Antibody Fv design against an Amycolatopsis sugar ABC transporter substrate-binding protein

Target sequence: MLQAQGPTFLPLTADAAARIGASTVLSRAAEADETANACWTSLLAGCSSAARWGLDTRLRRLSEATSVYVGTRWWFSEGSAHRRRVANAQTCIEEAVTEGDGQEFAKAFMGYDHAMACAVVAAGQGHDRHRRS

Starting Fv sequence: VH: QVQLQESGPGLVAPSQSLSITCTVSGFPLFSYSVNWVRQPPGKGLEWLGMITDEGVTNYNSALKSRLSISKDNSKSQVFLKMNSLHTDDTARYYCARDEYFLLAYWGQGTTLTVSS VL: DIVLTQSPASLSASVGETVTITCRASGNINDNLAWYQQKQGKSPQLLVYYVDNLEDGVPSRFSGSGSGTQYSLKINSLQPEDFGSYYCQHIDETINTFGGGTKLEIK

A model of the two together, with the target as the first chain:
Amino acid sequence: MLQAQGPTFLPLTADAAARIGASTVLSRAAEADETANACWTSLLAGCSSAARWGLDTRLRRLSEATSVYVGTRWWFSEGSAHRRRVANAQTCIEEAVTEGDGQEFAKAFMGYDHAMACAVVAAGQGHDRHRRS
Amino acid sequence: QVQLQESGPGLVAPSQSLSITCTVSGFPLFSYSVNWVRQPPGKGLEWLGMITDEGVTNYNSALKSRLSISKDNSKSQVFLKMNSLHTDDTARYYCARDEYFLLAYWGQGTTLTVSS
Amino acid sequence: DIVLTQSPASLSASVGETVTITCRASGNINDNLAWYQQKQGKSPQLLVYYVDNLEDGVPSRFSGSGSGTQYSLKINSLQPEDFGSYYCQHIDETINTFGGGTKLEIK
């Protein structure tokens, strides 16, 4: 029997956060992944309003934790390309949930995961834009 | 549409206790943190405290011994309680929604007067 | 605890003038600073976040700057709707602090 221990929807983000010790980002990624799995399993029946809010909340909490880790001014300025890609992918996730479209849900989550992991990696390269700041 | 509305007793005597309610709509309280801010007449803004989406509270250290913030997610209500009132507690009391630690949505505020 | 000192406490200016309001922090706040505008009789409104990012709908005549312990809000070519009070805020994950405010009045 296979046990799905690792993240299904946010594997890149979780891996990046774990490697650099961003424990709050890792925790929020795990919560978002769990909620994404719950929403995924009910897509054909339609996610409830509470479930959609729950997913939005977990993705926003992950974005907020990431902003603290990378630097909040950076997140809204030099890192805004990362932030916008994350925000656009979240919109696509919400649309896929509304339409019950599993293929678009999975595709949008891959985009989200890649964008978020790139932001985390950029902060963890040991040569951030503010030099050890 | 995101809305917050404060309601309270208006007039209270010194040494008594206060309870102000913030009723929210357009978002569930399990999704967002809510902050309390007051403004004495003709004076500046003073942050009082907050309650997170998960129910964790943080308070202004100068007022912490007199403040309590709680919420009821099912009623969409956040409560500010303050004891041992002074005339200096006369102010307009606001609640505001927190996102990325920023306060972009505010209630209209409710005035509390502490007078004998 | 961080203390934010705004200056001036009040100022008078004419429509069309440029004004600058300053906010000094008692310690390094790492650019975790926002500005709020409050018009007479109204609730505060977020104006500028994380030093120099304008909230949606805020005119480009507003600009923020600074780092470390020194921050400023500049208003170019004042308009009648810009008169009111301005507050800086230090943003911490758990604690928020407002400056004492600056009242901008019509000369």

The site was mostly helical. On the target, W53 and T57 lay beside a basic patch of R28, R60 and R61, and a stretch from S63 to V68 led into a loop carrying T72, R73, W75 and F76. The antibody's heavy chain (HC) mainly covered the helices, and its light chain (LC) the loop. Binder residues are marked HC or LC and numbered sequentially along each chain; unmarked residues are the target's.

All structures and binding outcomes here were computed predictions, and none came from an assay. Each round started from the parent, the best design up to that point.

Round 1 changed E to W at HC position 54 and D to Y at LC position 52. HC E54 had formed salt bridges with R28 and R61, and LC D52 with R73. Against the target, the variant was predicted to perform far worse than the parent. No reliable pose emerged, plausibly because neutral aromatic rings could not replace the charge pairing at both ends of the site.

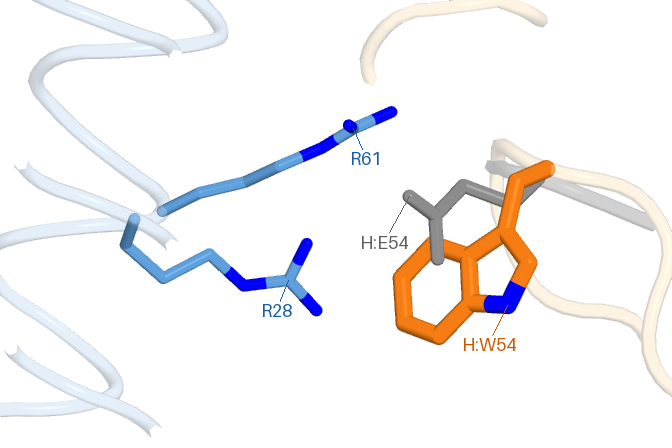
HC E to W at position 54, overlaid on the parent's pose near R28 and R61, with the old side chain gray, the new one orange and target residues blue. In every panel, a dashed line is a polar contact in that particular model; the text follows the consensus of the predictions, so the two can differ.

Round 2 changed F to L at HC position 27, which had grazed W53, and Y to Q at LC position 50, which had rested against T72, R73 and F76. Carrying these replacements, the binder was severely impaired in predicted binding. It could not be placed with confidence. Losing the tyrosine ring against the loop seemed the likelier cause.

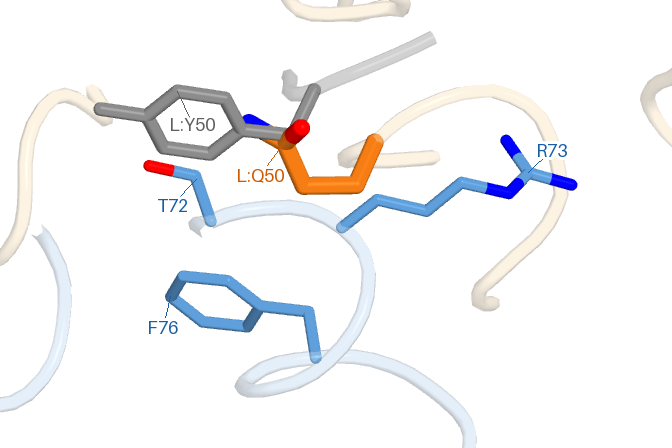
LC Y to Q at position 50, with T72, R73 and F76.

Round 3 changed S to N at HC position 31 and Y to F at HC position 32. The serine had hydrogen-bonded to T57 and, through backbone, to R60; the tyrosine had leaned on R60. With this pair on the binder, modelled binding was far down on the parent. The pose became uncertain, perhaps because asparagine fitted poorly in the serine's small space.

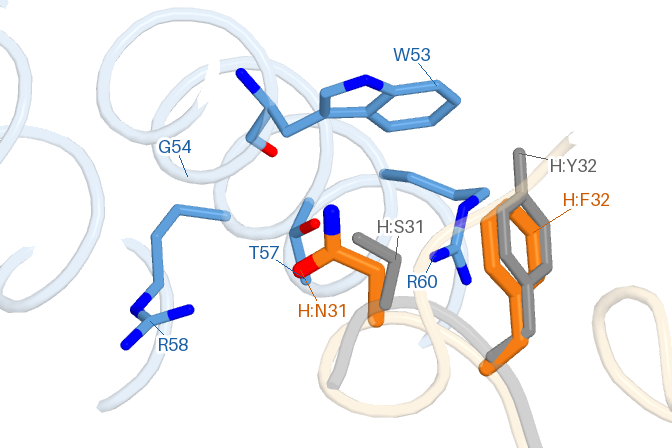
HC S to N at position 31 and Y to F at 32, overlaid on the parent's pose near W53, T57 and R60.

Round 4 changed P to F at HC position 28, which had packed against W53, and D to H at HC position 53, which had paired with R61. The pair amounted to a large downgrade in predicted binding. No dependable pose remained. Either the lost negative charge or the bulkier ring near W53 could have been responsible.

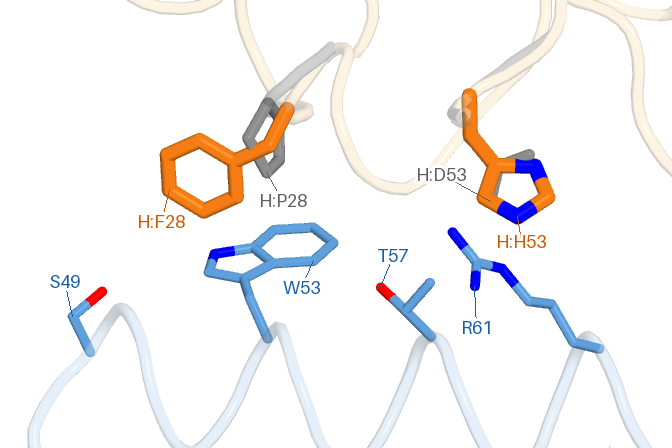
HC D to H at position 53 and P to F at 28, overlaid on the parent's pose near W53, T57 and R61.

Round 5 changed Y to R at HC position 100 and Y to F at LC position 49. HC Y100 had nestled among S63, E64, S67, W75 and F76, with hydrogen bonds to E64 and W75, while LC Y49 had touched F76. The replacements were expected to weaken the complex greatly. No convincing pose was found. Arginine may have suited the partly aromatic pocket poorly, despite the nearby acid E64.

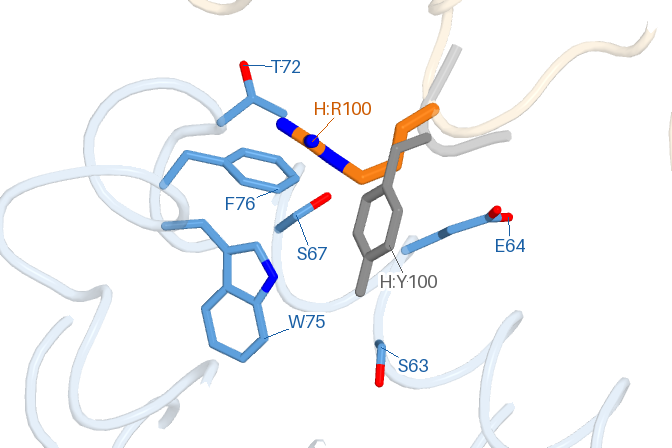
HC Y to R at position 100, overlaid on the parent's pose near E64, W75 and F76.

Round 6 changed D to Y at LC position 31 and D to K at LC position 52. Both aspartates had formed salt bridges with R73. Given these replacements, the binder was predicted to bind far worse. Its placement was unresolved. Removing both acids while adding a positive charge probably made this surface unwelcoming to R73.

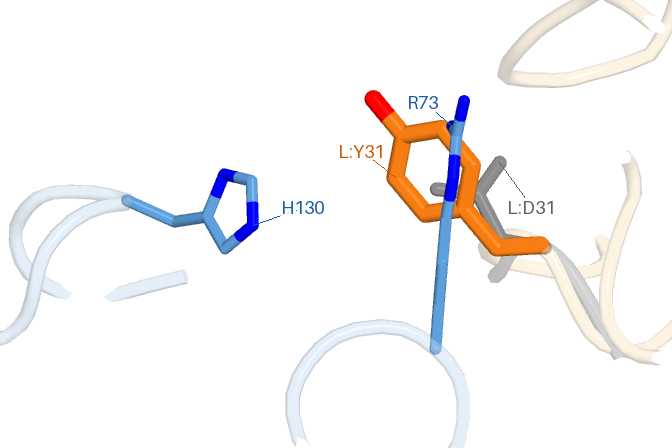
LC D to Y at position 31, overlaid on the parent's pose near R73 and H130.

Round 7 changed Y to W at HC position 100, in the pocket between E64 and W75, and E to P at LC position 93, which had lain against V68. Against the target, the variant was predicted to perform better, and it became the parent. HC W100 lost the tyrosine's hydrogen bonds but kept its packing partners and added R60, whereas LC P93 only brushed V68 and T72. HC F101 gained E64 and T72, and LC N32 bonded to the R73 backbone, although HC E99 and LC V51 lost contact. The larger ring may have filled the pocket better, but neither replacement was tested alone.

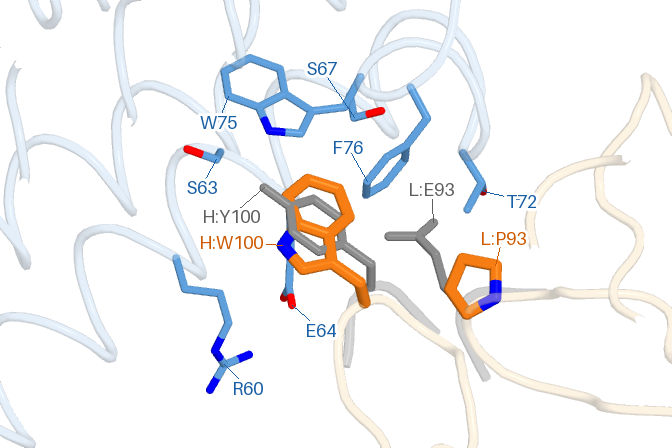
HC Y to W at position 100 and LC E to P at 93, with R60, E64, T72, W75 and F76.

Round 8 changed P to T at HC position 28, which had touched W53, and D to N at LC position 52, a charge partner of R73. Carrying both, the binder was impaired in predicted binding. Neither new residue held a steady contact, and HC F30 also left W53, though HC E99 regained R60. Both edges of the interface seemed to loosen.

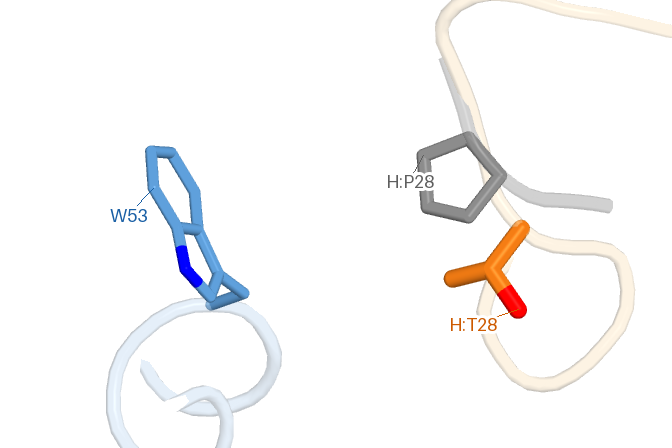
HC P to T at position 28, with W53.

Round 9 changed F to T at HC position 30 and V to T at HC position 56. The phenylalanine had met W53 and made a backbone hydrogen bond to R61; the valine had no lasting contact. With these on the binder, computed binding was down. Neither threonine engaged the target, so the lost aromatic packing was the likelier explanation.

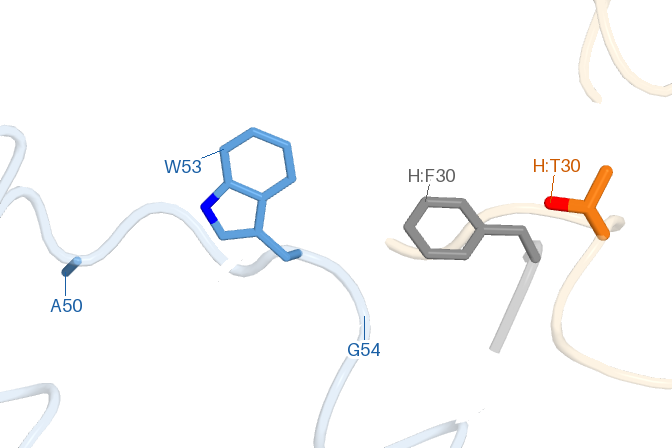
HC F to T at position 30, with A50, W53 and G54.

Round 10 changed S to T at HC position 31, D to S at HC 53, F to I at HC 101 and N to R at LC 53. The old residues had respectively bonded to T57 and R60, paired with R61, covered E64, V68 and T72, and grazed F76. The set counted as a downgrade in predicted binding. The pose shifted, bringing new contacts that included LC R53 bonding to the F76 backbone. However, HC T31 lost T57, HC S53 held R61 by only a hydrogen bond, and HC I101 touched only E64. Such losses apparently outweighed the gains.

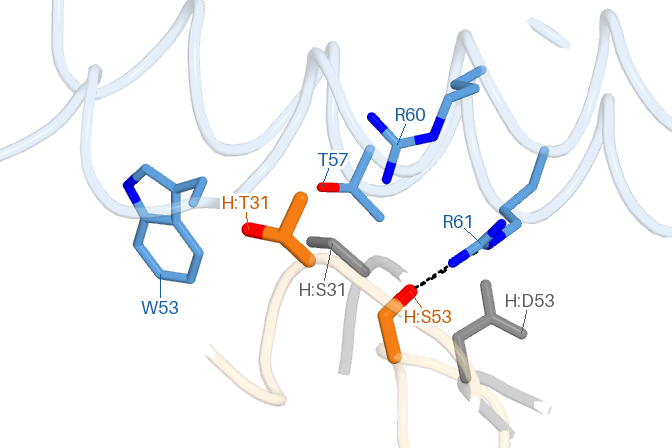
HC S to T at position 31 and D to S at 53, with W53, T57, R60 and R61.

Round 11 changed V to T at HC position 56 and N to Y at LC position 96. Neither old residue had steadily touched the target. The pair was expected to strengthen the complex and was carried forward. The new residues also stayed out of steady contact, but HC F30 reached A50 and HC D53 gained a salt bridge with R58. The effect may have been indirect; the contacts did not show which replacement mattered.

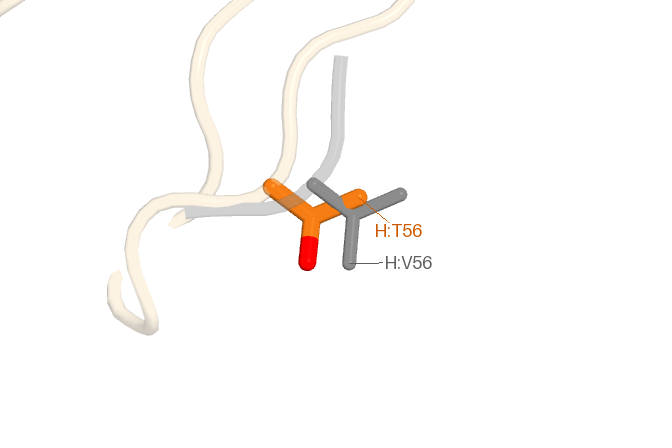
HC V to T at position 56, with no target residue close enough to draw.

Round 12 changed F to W at HC position 30, S to A at HC 31, N to L at LC 32 and I to L at LC 91. In that order, the old residues had touched A50 and W53, bonded to T57 and R60, bonded to the R73 backbone, and skimmed T72. Given this set, the binder was predicted to bind far worse. No trustworthy pose resulted. Alanine and leucine cannot form side-chain hydrogen bonds, which may have cost the links to T57 and R73.

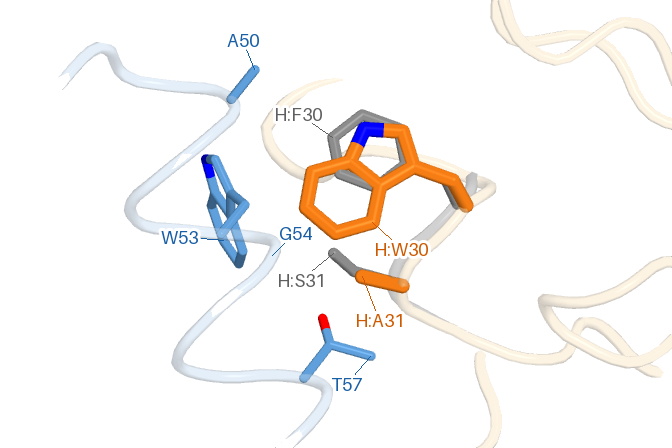
HC F to W at position 30 and S to A at 31, overlaid on the parent's pose near A50, W53 and T57.

Round 13 changed D to G at LC position 31, which had formed a salt bridge with R73, and Y to I at LC position 49, which had rested on F76. Against the target, the variant was predicted to perform far worse than the parent. LC G31 scarcely reached R73, LC N30 lost its backbone bond to R73, and HC W100 lost R60. LC I49 still met F76, though a branched side chain may have been a poor substitute for a flat ring.

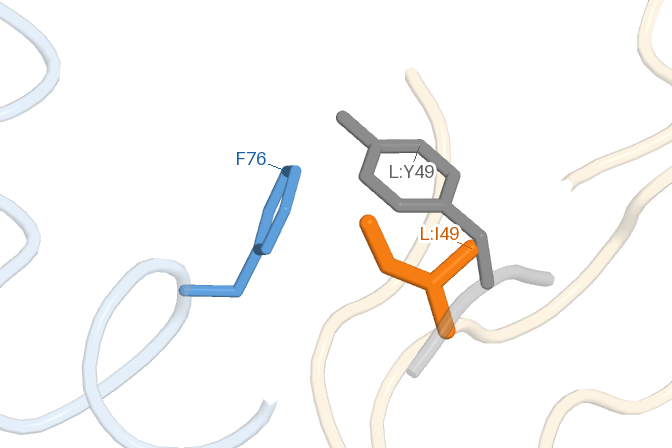
LC Y to I at position 49, with F76.

Round 14 changed Y to H at HC position 32, D to N at HC 53, Y to T at LC 49 and Y to H at LC 50. HC Y32 had touched W53 and R60, HC D53 had paired with R58 and R61, and the LC tyrosines together had covered T72, R73 and F76. Carrying all four, the binder was heavily impaired in modelled binding. It had no credible pose, probably reflecting the combined loss of aromatic surface and negative charge.

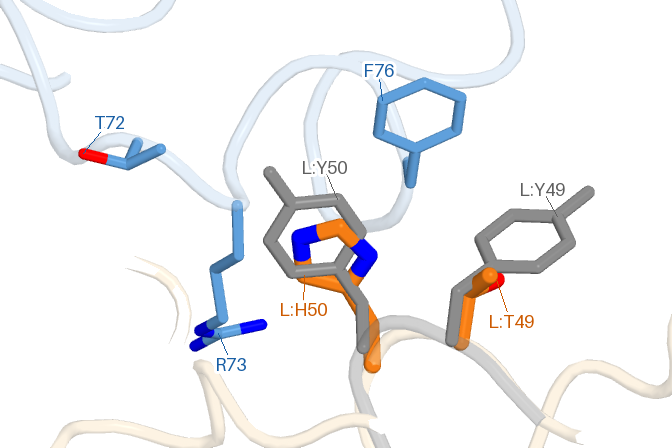
LC Y to H at position 50 and Y to T at 49, overlaid on the parent's pose near T72, R73 and F76.

Round 15 changed T to S at HC position 52, D to N at HC 98, L to M at HC 103 and D to G at LC 31. Only LC D31 had held a steady contact, with R73. With these on the binder, predicted binding was up, and the variant became the parent. LC G31 merely grazed R73, and the new HC residues made no lasting contact. HC F30 regained its backbone bond to R61 but left A50, and HC D53 lost R58. The contacts did not explain the gain, but the LC D31 salt bridge was evidently dispensable here, which cast suspicion on LC I49 in round 13.

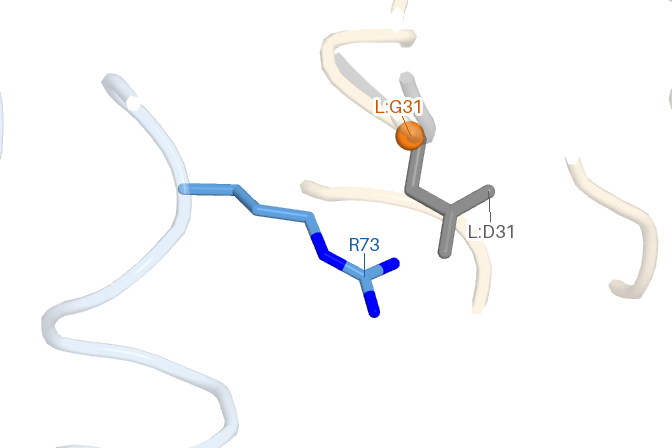
LC D to G at position 31, with R73.

Round 16 changed Y to F at HC position 32, which had lain against W53 and R60, and E to Q at HC position 54, which had paired with R28 and R61 while sitting near the like-charged E31. The replacements were expected to weaken the complex. HC F32 kept both contacts, whereas HC Q54 touched R61 without either salt bridge. The lost attraction probably outweighed any relief of repulsion from E31.

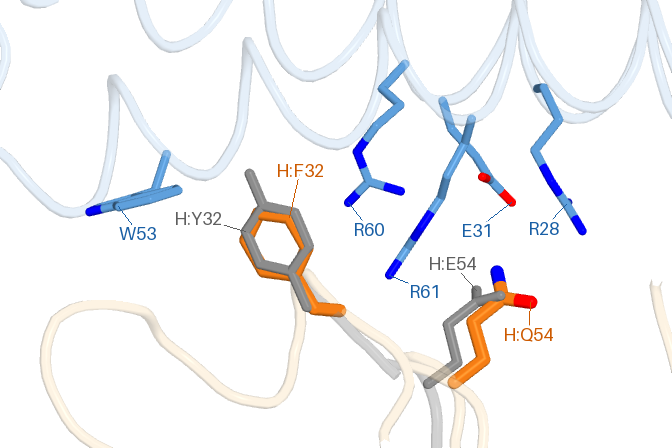
HC E to Q at position 54 and Y to F at 32, with R28, E31, W53, R60 and R61.

Round 17 changed P to M at HC position 28, which had packed against W53, and F to R at HC position 101, which had covered E64, V68 and T72. Given this pair, the binder was predicted to bind far worse. HC M28 hardly met W53, and HC R101 kept V68 and hydrogen-bonded to T72 but lost E64. Despite some new packing elsewhere, HC Y32 left W53 and LC N32 lost its bond to R73. Flexible chains may have fitted these surfaces less well than rings.

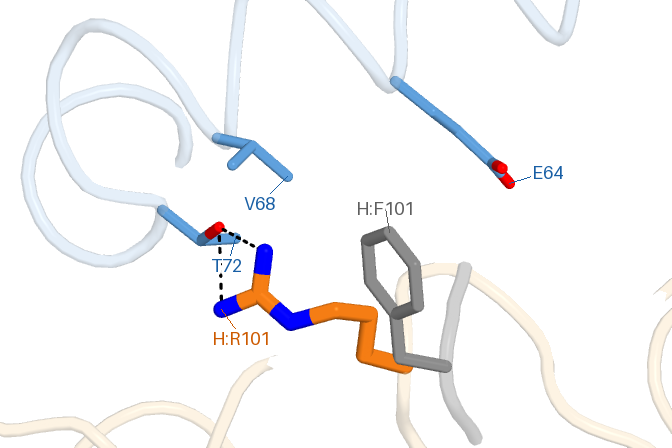
HC F to R at position 101, with E64, V68 and T72.

The best design came from round 15 and combined the replacements of rounds 7, 11 and 15. It was predicted to bind far better than the start, with a confidently modelled interface.

Final sequence: VH: QVQLQESGPGLVAPSQSLSITCTVSGFPLFSYSVNWVRQPPGKGLEWLGMISDEGTTNYNSALKSRLSISKDNSKSQVFLKMNSLHTDDTARYYCARNEWFLMAYWGQGTTLTVSS VL: DIVLTQSPASLSASVGETVTITCRASGNINGNLAWYQQKQGKSPQLLVYYVDNLEDGVPSRFSGSGSGTQYSLKINSLQPEDFGSYYCQHIDPTIYTFGGGTKLEIK

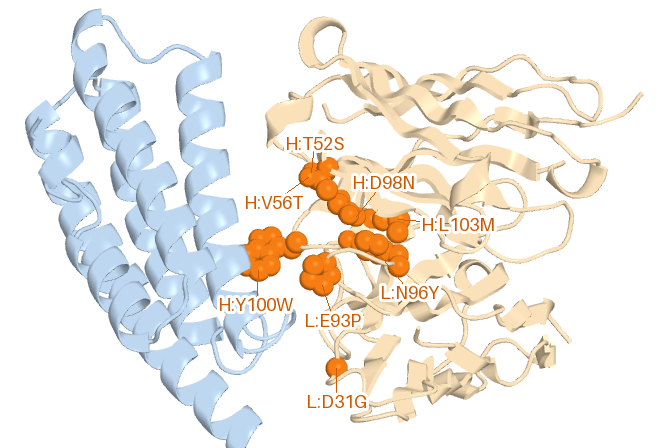
The whole final complex, with the target pale blue, the binder pale orange and side chains that differ from the start as orange spheres.

Overall, the predictions favored an aromatic center: HC W100 among R60, S63, E64, W75 and F76, HC F101 across E64, V68 and T72, and LC Y49 and LC Y50 against the loop. Around W53 they favored the rings of HC P28, HC F30 and HC Y32. The basic patch was best matched by the acids HC D53 and HC E54, while the small polar HC S31 and LC N32 supplied hydrogen bonds to T57 and the R73 backbone.

The predictions disfavored neutralizing those HC acids, replacing LC D52, putting arginine in the aromatic center, or trading contact rings for smaller or more flexible side chains. Because replacements always came in groups, these preferences remained inferences. The favored designs preserved the main aromatic and HC acid contacts, with a larger ring at HC position 100 and further changes at the rim or away from direct contact.